The target is a Fido domain-containing protein from the Terrabacteria group.

Target sequence: MNLQEKKDYVLENLHFVPEEEKNLFDFNFVCVLTRNSVGMESGKRASLEEVVSIIRGYHVRVDETLKRSVYNHYKAYNMMLKFLNENKDKKLTEEFLKDLHAELTNGILDSGGLYRNVNIQIKGSMHTPCDYVKVYDRMKKYFYDVNHTDKSPIENAAYAHLQLAKIHPFLDGNGRLARLMLDFFLIKDGFVPISIPAKRRLEYFDLLEEFKVNKNSVPFENFIDELLNKEYDRMIEMINRYKK

Starting nanobody, numbered sequentially rather than by an antibody scheme: QVQLQESGGGLVQAGGSLRLSCAASGNVYIIDEMGWYRQAPGKERELVASIDNFSYTDYADSVKGRFTISRDNAKNTVYLQMNSLKPEDTAVYYCAAYQMQYGILFGGYKYRNQYWGQGTQVTVSS

Co-folded model of the target and the binder:
Amino acid sequence: MNLQEKKDYVLENLHFVPEEEKNLFDFNFVCVLTRNSVGMESGKRASLEEVVSIIRGYHVRVDETLKRSVYNHYKAYNMMLKFLNENKDKKLTEEFLKDLHAELTNGILDSGGLYRNVNIQIKGSMHTPCDYVKVYDRMKKYFYDVNHTDKSPIENAAYAHLQLAKIHPFLDGNGRLARLMLDFFLIKDGFVPISIPAKRRLEYFDLLEEFKVNKNSVPFENFIDELLNKEYDRMIEMINRYKK
Amino acid sequence: QVQLQESGGGLVQAGGSLRLSCAASGNVYIIDEMGWYRQAPGKERELVASIDNFSYTDYADSVKGRFTISRDNAKNTVYLQMNSLKPEDTAVYYCAAYQMQYGILFGGYKYRNQYWGQGTQVTVSS
């Protein structure tokens, strides 16, 4: 099956899966996404068991900033899902993006939800993000482009991630926010969300650099397509355990 | 399944205080958030206060500075400390618990599972 056939198969057959199994699948996904995304830039991450414990409010021996980052990501993901559920047009707004950033950085960064007011460098990148005085204009164009696109769903979701990461509008948290924007636009167009695996970290950063330097989004689009296929294969396997 | 049991309601003079308790039992590990709602006669049920597993809180504007929500994870219990009570605070107070689910597999739609207590009466006399 191609990707569209897998998507259609899941939509048509998910009703065979018990509600509790769907809930467990969804909870496992957000735990995996959180584990992979929170530690992506630093390389320091909680285990999956520690992530589950943090989300459920159990005691863990984890660095306080990492612990708070884990819980904030879980809450921001739920905010994103709530927004997509409640807004029929599913249009990304500046206010909502800033609210997500504020949630991701709550209790960690004093400037949560505020665009940077200094110039920055991204370590290991040959690209310098725009002057901070240009951030508002670049973000205005970003919101227009992601909401008014003739790109395919995968191309637009990839762009939403890649361009946000390239603009780098905040002092910190841009990577986590970009990974949420990837999933926002996948979900908006009726796809499932994906998680970028921690073990593919270096490959992922190379794909971001290719866009930053050469404006070539195709390798990242192919990477997203691969991850979508794997996620749909996992869902199909789950469905087929209950479909007789 | 989650069961919620409220206690601590009653009659109190204006300016007084009450402390409500809500004990959760059953499958409590699925709870993402607990809170208190209230419903006065002839009015819609409204949020009073909520608290999540990381102790982030939210309050209705009408109770900010007077009411405090807290939790005891060891007892699976949430408390509402109500100070400087007014006759307008008279209502049936309901404990609620929420399990957040996202509806990706349903085309972006999801039901939020909710659990409710039976309510406890709070009456503030002038």

Every structure and binding outcome here is a computed prediction, not an experimental measurement.

## Variant 1: all three CDRs

Taken together, Ile30→Phe, Tyr56→Arg and Lys110→Leu appear to favor binding in the model. In CDR1, Ile30 only grazes the target, whereas Phe30 lies against target Asn23, Leu24 and Phe27. In CDR2, the new arginine trades the tyrosine's contacts with target Arg68, Tyr71 and Asn72 for a salt bridge to target Glu103. In CDR3, Leu110 settles on target Asn78 and Leu81, which the lysine did not engage. Better burial and charge pairing probably outweigh the loss of binder Asp32's polar contacts. This becomes the running best.

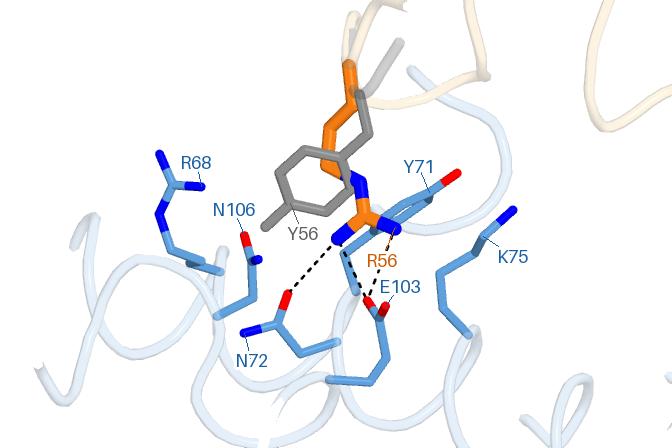
Tyr56→Arg near target Arg68, Tyr71, Asn72 and Glu103, with the old side chain gray, the new one orange and target residues blue. Only one of the repeated predictions is pictured each time, with dashes for its possible hydrogen bonds; a bond that most other predictions lack is treated as absent in the text.

## Variant 2: positions 29 and 54

For Tyr29→Trp with Phe54→Gln, the prediction is that binding worsens sharply. No reliable pose emerges. In the running best, Tyr29 rests on target Phe27 and Arg56, and Phe54 covers target Lys67, Arg68 and Tyr71. Glutamine may be a poor substitute for that flat ring, or tryptophan may fit badly. Neither is kept.

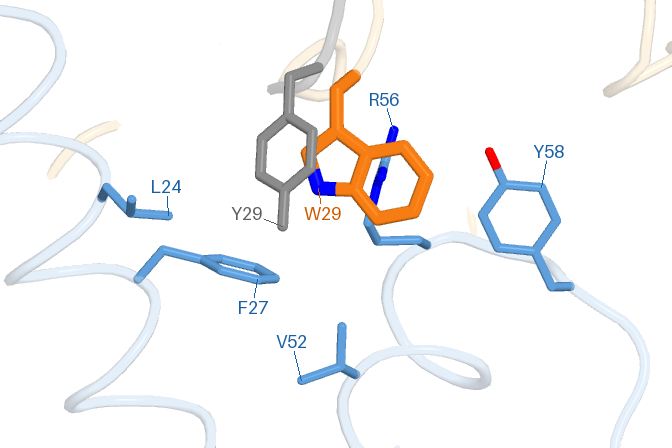
Tyr29→Trp near target Phe27 and Arg56, with the variant overlaid on the earlier design's pose.

## Variant 3: position 100

What Met100→Val does to predicted binding is strengthen it. Valine keeps the backbone hydrogen bond to target Asn23 but gives up methionine's packing on target Asn78. Binder Tyr102 takes up that contact, losing its hydrogen bond to target Tyr74. The shorter, branched side chain may leave the tyrosine more room or steady the base of CDR3. Val100 joins the running best.

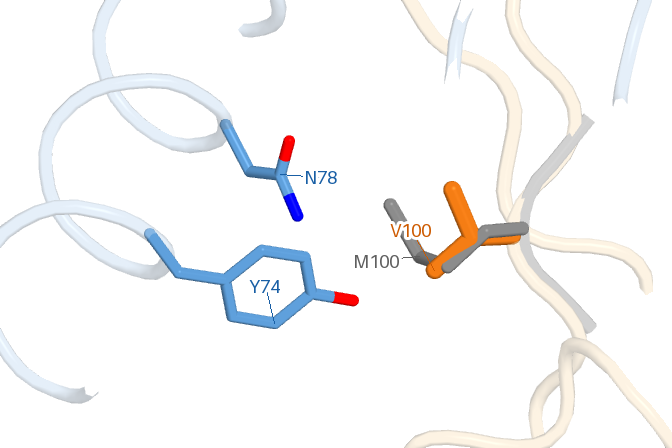
Met100→Val beside target Tyr74 and Asn78.

## Variant 4: positions 56 and 110

As a pair, Arg56→Lys and Leu110→Ile appear to disfavor modelled binding. Binder Arg56 lies on target Tyr71, hydrogen-bonds to Asn72 and pairs with Glu103, while lysine holds no lasting contact. Ile110 keeps leucine's partners and adds target Lys82. I suspect the lysine, which lacks arginine's reach and flat, multi-donor head, but the pair is not separated. The running best stands.

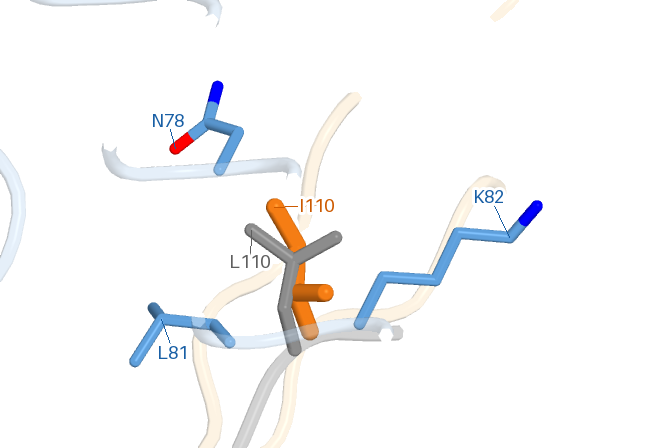
Leu110→Ile beside target Asn78, Leu81 and Lys82.

## Variant 5: CDR2 and the CDR3 tip

With Asn53→Ser, Leu105→His and Gly108→Asp, computed binding worsens greatly. Serine loses asparagine's hydrogen bond to the backbone of target Ile55. His105 leaves target Leu14 but finds other packing and hydrogen bonds to target Asp26 and Glu231. Position 108 stays peripheral, and binder Tyr102 loses its backbone bond to target Asn23. Histidine's new contacts may not repay the lost anchors and the cost of burying a polar ring. All three are dropped.

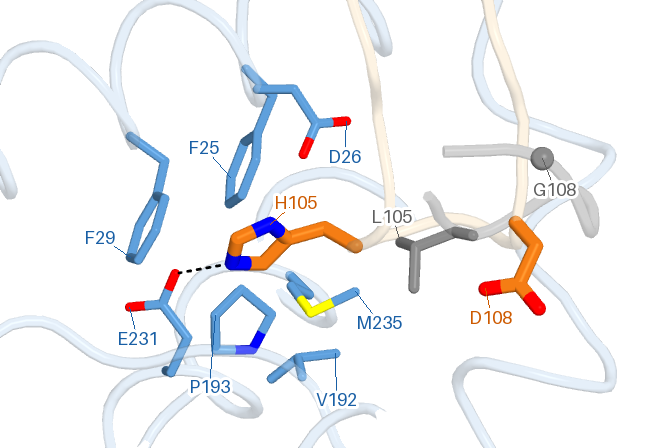
Leu105→His and Gly108→Asp with target Phe25, Asp26, Glu231 and Met235, the old binder overlaid on the new pose.

## Variant 6: positions 29, 104 and 111

The expected effect of Tyr29→Trp, Ile104→Phe and Tyr111→Leu is to weaken binding. Trp29 stays on target Arg56 but leaves Phe27. Ile104 sits against target Leu81 and Pro193, whereas phenylalanine moves to Leu14 and Met235, perhaps too bulky for the original spot. Position 111 has little contact either way, but binder Leu110 also comes off target Leu81. None is retained.

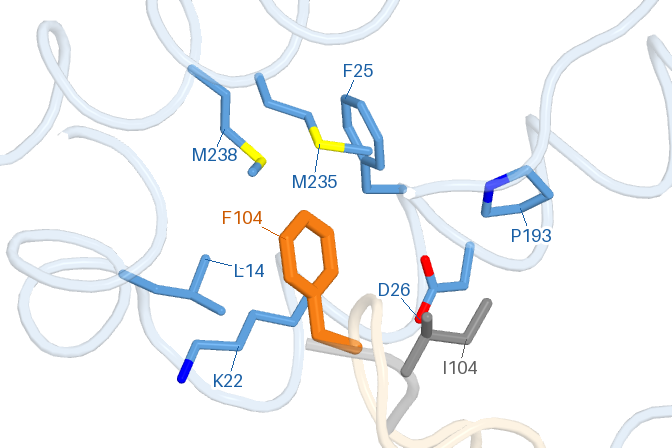
Ile104→Phe among target Leu14, Pro193 and Met235.

## Variant 7: position 28 and CDR3

Taken as a set, Val28→Ile, Gly103→Thr, Phe106→Gln and Arg112→Glu are predicted to favor binding. Arg112 sits near target Lys75, a like charge, whereas Glu112 forms a salt bridge with target Lys82. Gln106 keeps phenylalanine's contact with target Leu14 and adds Lys22, while positions 28 and 103 contribute little directly. Binder Asp32 also regains its salt bridge to target Arg56. The charge reversal suits this lysine-bearing helix, though its share is uncertain. All four carry forward.

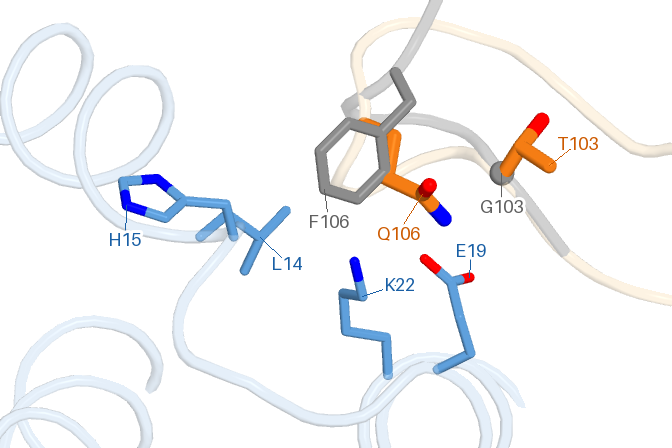
Phe106→Gln and Gly103→Thr with target Leu14, Glu19 and Lys22.

## Variant 8: positions 29, 101 and 102

For Tyr29→Phe, Gln101→Lys and Tyr102→Phe, the model reports that binding worsens. Phe29 keeps the tyrosine's contacts, and Lys101 gains a salt bridge to target Glu19. Phe102, however, loses the hydrogen bonds to target Asn23 and Asn78 and the packing on Phe27 and Tyr77, touching Val30 and Tyr74 instead. The hydroxyl may help seat this ring, and an exposed salt bridge often repays little. The running best is unchanged.

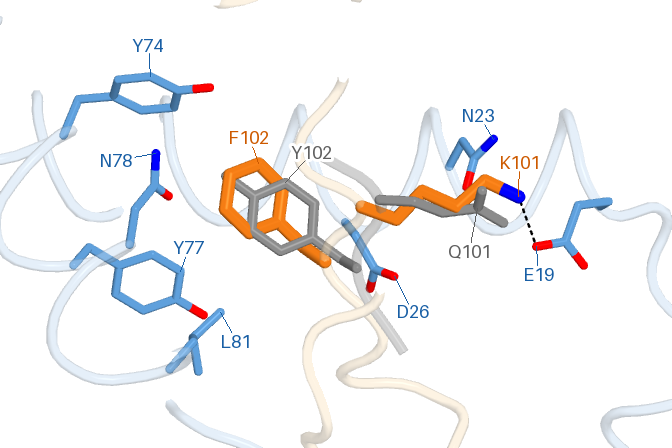
Tyr102→Phe and Gln101→Lys near target Glu19, Asn23, Tyr77 and Asn78.

## Variant 9: position 54 and CDR3

What Phe54→Val, Tyr102→Met, Leu105→Ser and Leu110→Lys do to predicted binding is weaken it severely. The model cannot place this variant with confidence. The set removes the ring on target Tyr71, the ring between target Phe27 and Leu81, and the leucines on target Met235 and Leu81. So much lost hydrophobic surface is a plausible cause, and the variant is discarded.

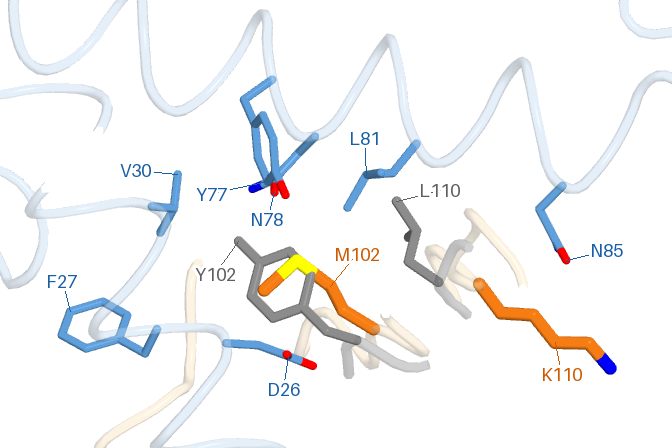
Tyr102→Met and Leu110→Lys with target Phe27, Tyr77, Asn78 and Leu81.

## Variant 10: CDR1 and CDR3

Together, Tyr29→Pro, Asp32→Lys, Thr103→Ser and Leu110→Phe appear to disfavor computed binding strongly. No dependable pose is found. Lysine puts a positive charge where Asp32 pairs with target Arg56, and proline constrains a backbone that hydrogen-bonds to the same arginine. Phenylalanine might also crowd target Leu81, while Thr103 has little contact to lose. None carries forward.

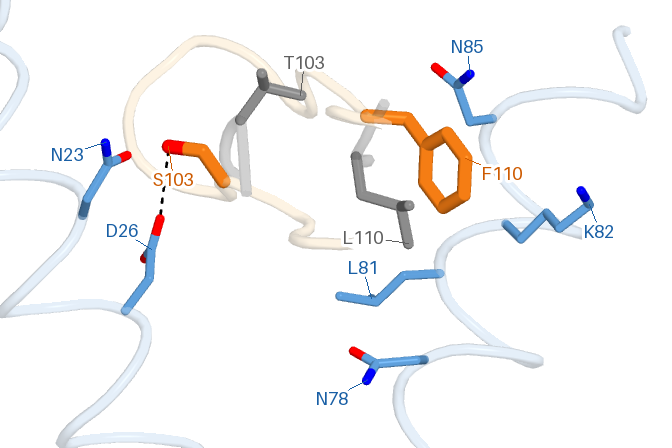
Leu110→Phe and Thr103→Ser near target Asp26, Asn78, Leu81 and Lys82.

## Variant 11: positions 29, 30, 100 and 101

With Tyr29→Phe, Phe30→Ile, Val100→Glu and Gln101→Lys, predicted binding falls steeply. Phe29 holds its contacts, but Ile30 gives up the ring's packing on target Leu24 and Phe27. Glu100 only brushes the target, and Lys101 rests on target Asn23 without a salt bridge. Binder Tyr102 loses target Asn23, Asp26 and Phe27, which suggests that the grip on this helix loosens in both loops. The running best stays.

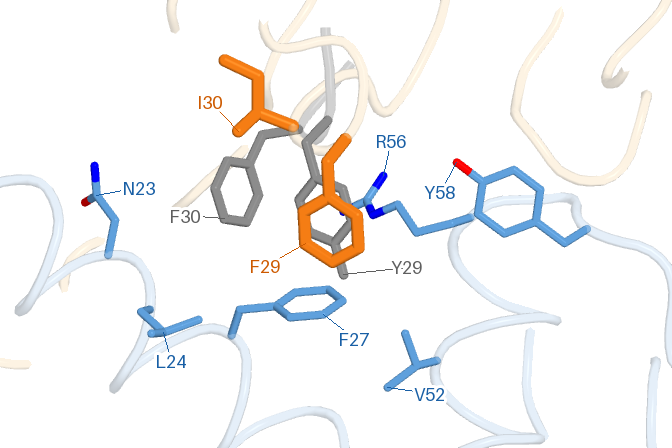
Tyr29→Phe and Phe30→Ile near target Leu24, Phe27 and Arg56.

## Variant 12: positions 29, 32, 53 and 100

The modelled effect of Tyr29→Phe, Asp32→Lys, Asn53→Leu and Val100→Leu is to weaken binding greatly. There is no trustworthy pose to inspect. Lys32 would again be expected to repel target Arg56, and a leucine side chain cannot make Asn53's hydrogen bond to target Ile55. Either could matter more than the milder swaps at 29 and 100. The set is dropped.

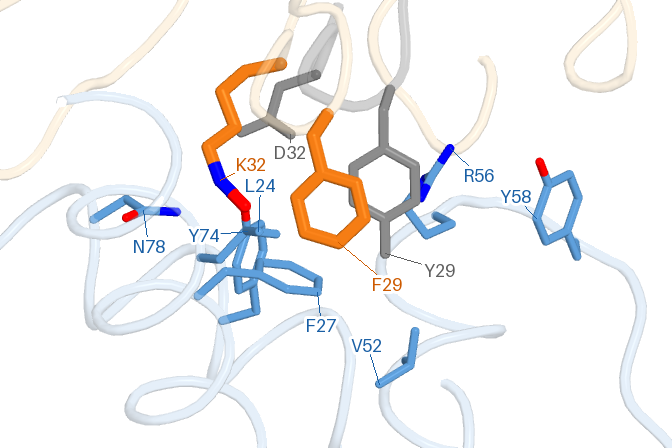
Tyr29→Phe and Asp32→Lys with target Phe27, Arg56 and Tyr74.

## Variant 13: positions 103 and 114

Taken together, Thr103→Leu and Gln114→Asn appear to favor binding in the model. Their own contacts do not explain it: position 103 still just skims target Asp26, and 114 stays clear of the target. Elsewhere, binder Phe30 gains a backbone hydrogen bond to target Arg56 while leaving Leu24, and binder Asn53 picks up target Gly57. An indirect effect on loop shape is possible. This is the new running best.

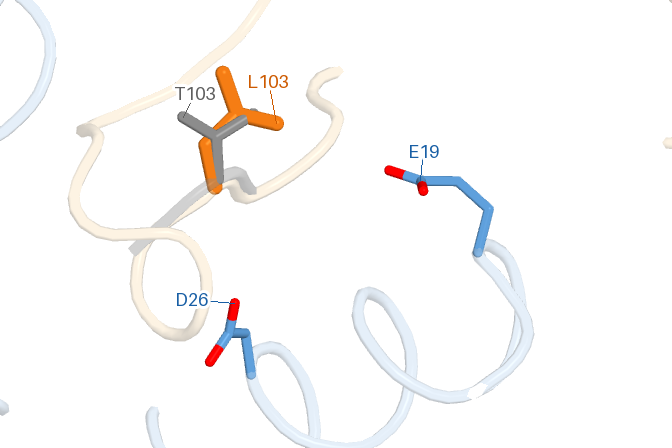
Thr103→Leu near target Glu19 and Asp26.

## Variant 14: position 29

For Tyr29→Phe alone, the prediction is that binding worsens. Phenylalanine keeps both the packing and the backbone bond at target Arg56, and even adds target Phe27. Binder Asn53, Tyr102 and Gln106 each shed a contact, but nothing clearly explains why the hydroxyl matters. This mutation may therefore have contributed to the declines in variants 8, 11 and 12. Tyr29 stays.

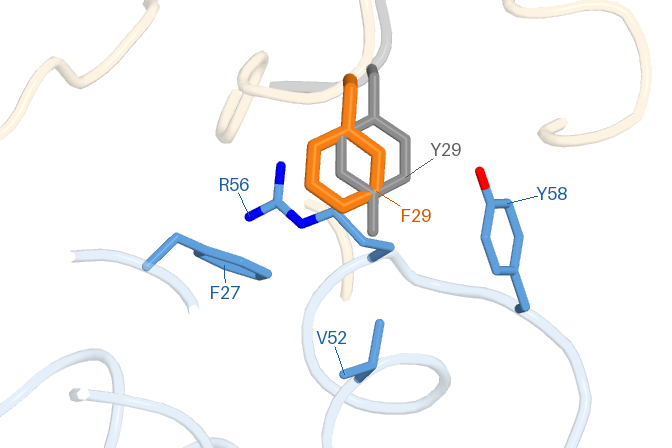
Tyr29→Phe beside target Phe27 and Arg56.

## Variant 15: position 33

What Glu33→Ile does to computed binding is weaken it sharply. Both side chains only graze target Lys75, so direct contact does not account for the drop. Binder Phe30 loses its backbone bond to target Arg56, and binder Asn53 comes off Gly57. The glutamate may support CDR1's shape or offset nearby positive charge, and it is retained.

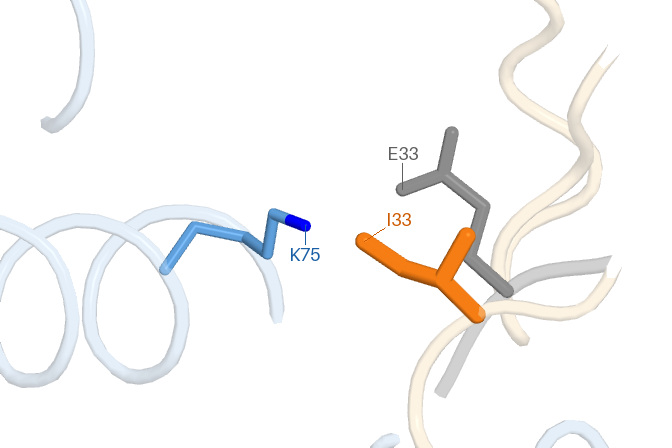
Glu33→Ile near target Lys75.

## Variant 16: position 53

Taken on its own, Asn53→Asp is predicted to disfavor binding strongly. No convincing pose remains. Asn53 hydrogen-bonds to the backbone of target Ile55 and nestles against Arg56 and Gly57. If its amide donates to a carbonyl there, aspartate would replace that bond with repulsion. This fits the serine and leucine variants, which also lack the amide. Asn53 stays.

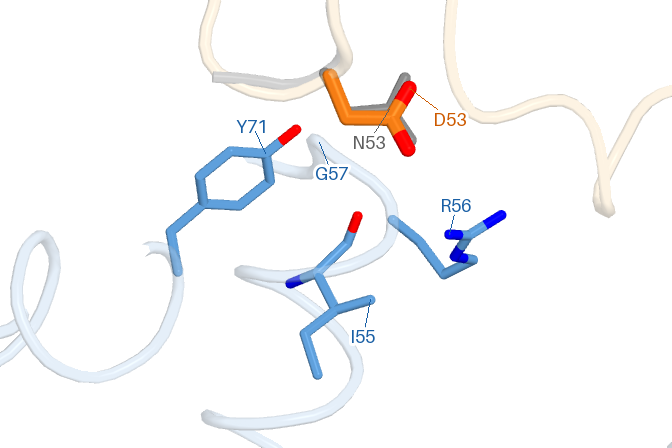
Asn53→Asp beside target Ile55, Arg56 and Gly57, with the variant overlaid on the earlier design's pose.

## What the predictions favor

The overall best is variant 13, predicted to bind far better than the start, with a confidently modelled interface. It carries Val28→Ile, Ile30→Phe, Tyr56→Arg, Met100→Val, Gly103→Leu, Phe106→Gln, Lys110→Leu, Arg112→Glu and Gln114→Asn.

Final sequence: QVQLQESGGGLVQAGGSLRLSCAASGNIYFIDEMGWYRQAPGKERELVASIDNFSRTDYADSVKGRFTISRDNAKNTVYLQMNSLKPEDTAVYYCAAYQVQYLILQGGYLYENNYWGQGTQVTVSS

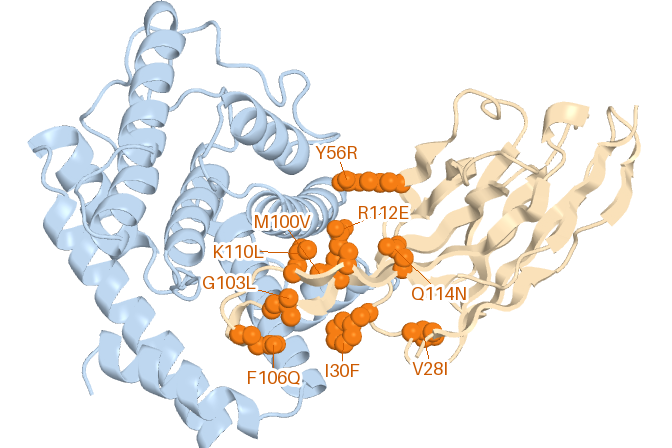
The final complex, target pale blue and binder pale orange, with side chains that differ from the start as orange spheres.

The predictions favor a binder that surrounds target Arg56 with backbone hydrogen bonds from CDR1, tyrosine at 29, an acid at 32 and asparagine at 53. They favor aromatic rings at binder positions 30, on target Phe27, and 54, on target Tyr71, with arginine at 56 reaching target Glu103.

In CDR3, they favor a compact valine at 100 and a tyrosine at 102 spanning target Phe27 to Leu81. Aliphatic side chains at 104, 105 and 110 cover the hydrophobic surface around target Pro193, Met235 and Leu81, and an acid at 112 meets target Lys82.

Single mutations support Val100, Tyr29, Glu33 and Asn53; the other preferences are inferred from combinations and contacts. The predictions argue against positive charge at 32, polar replacements for the packing residues, and assuming that a near-identical side chain, or one with little contact, can be swapped freely.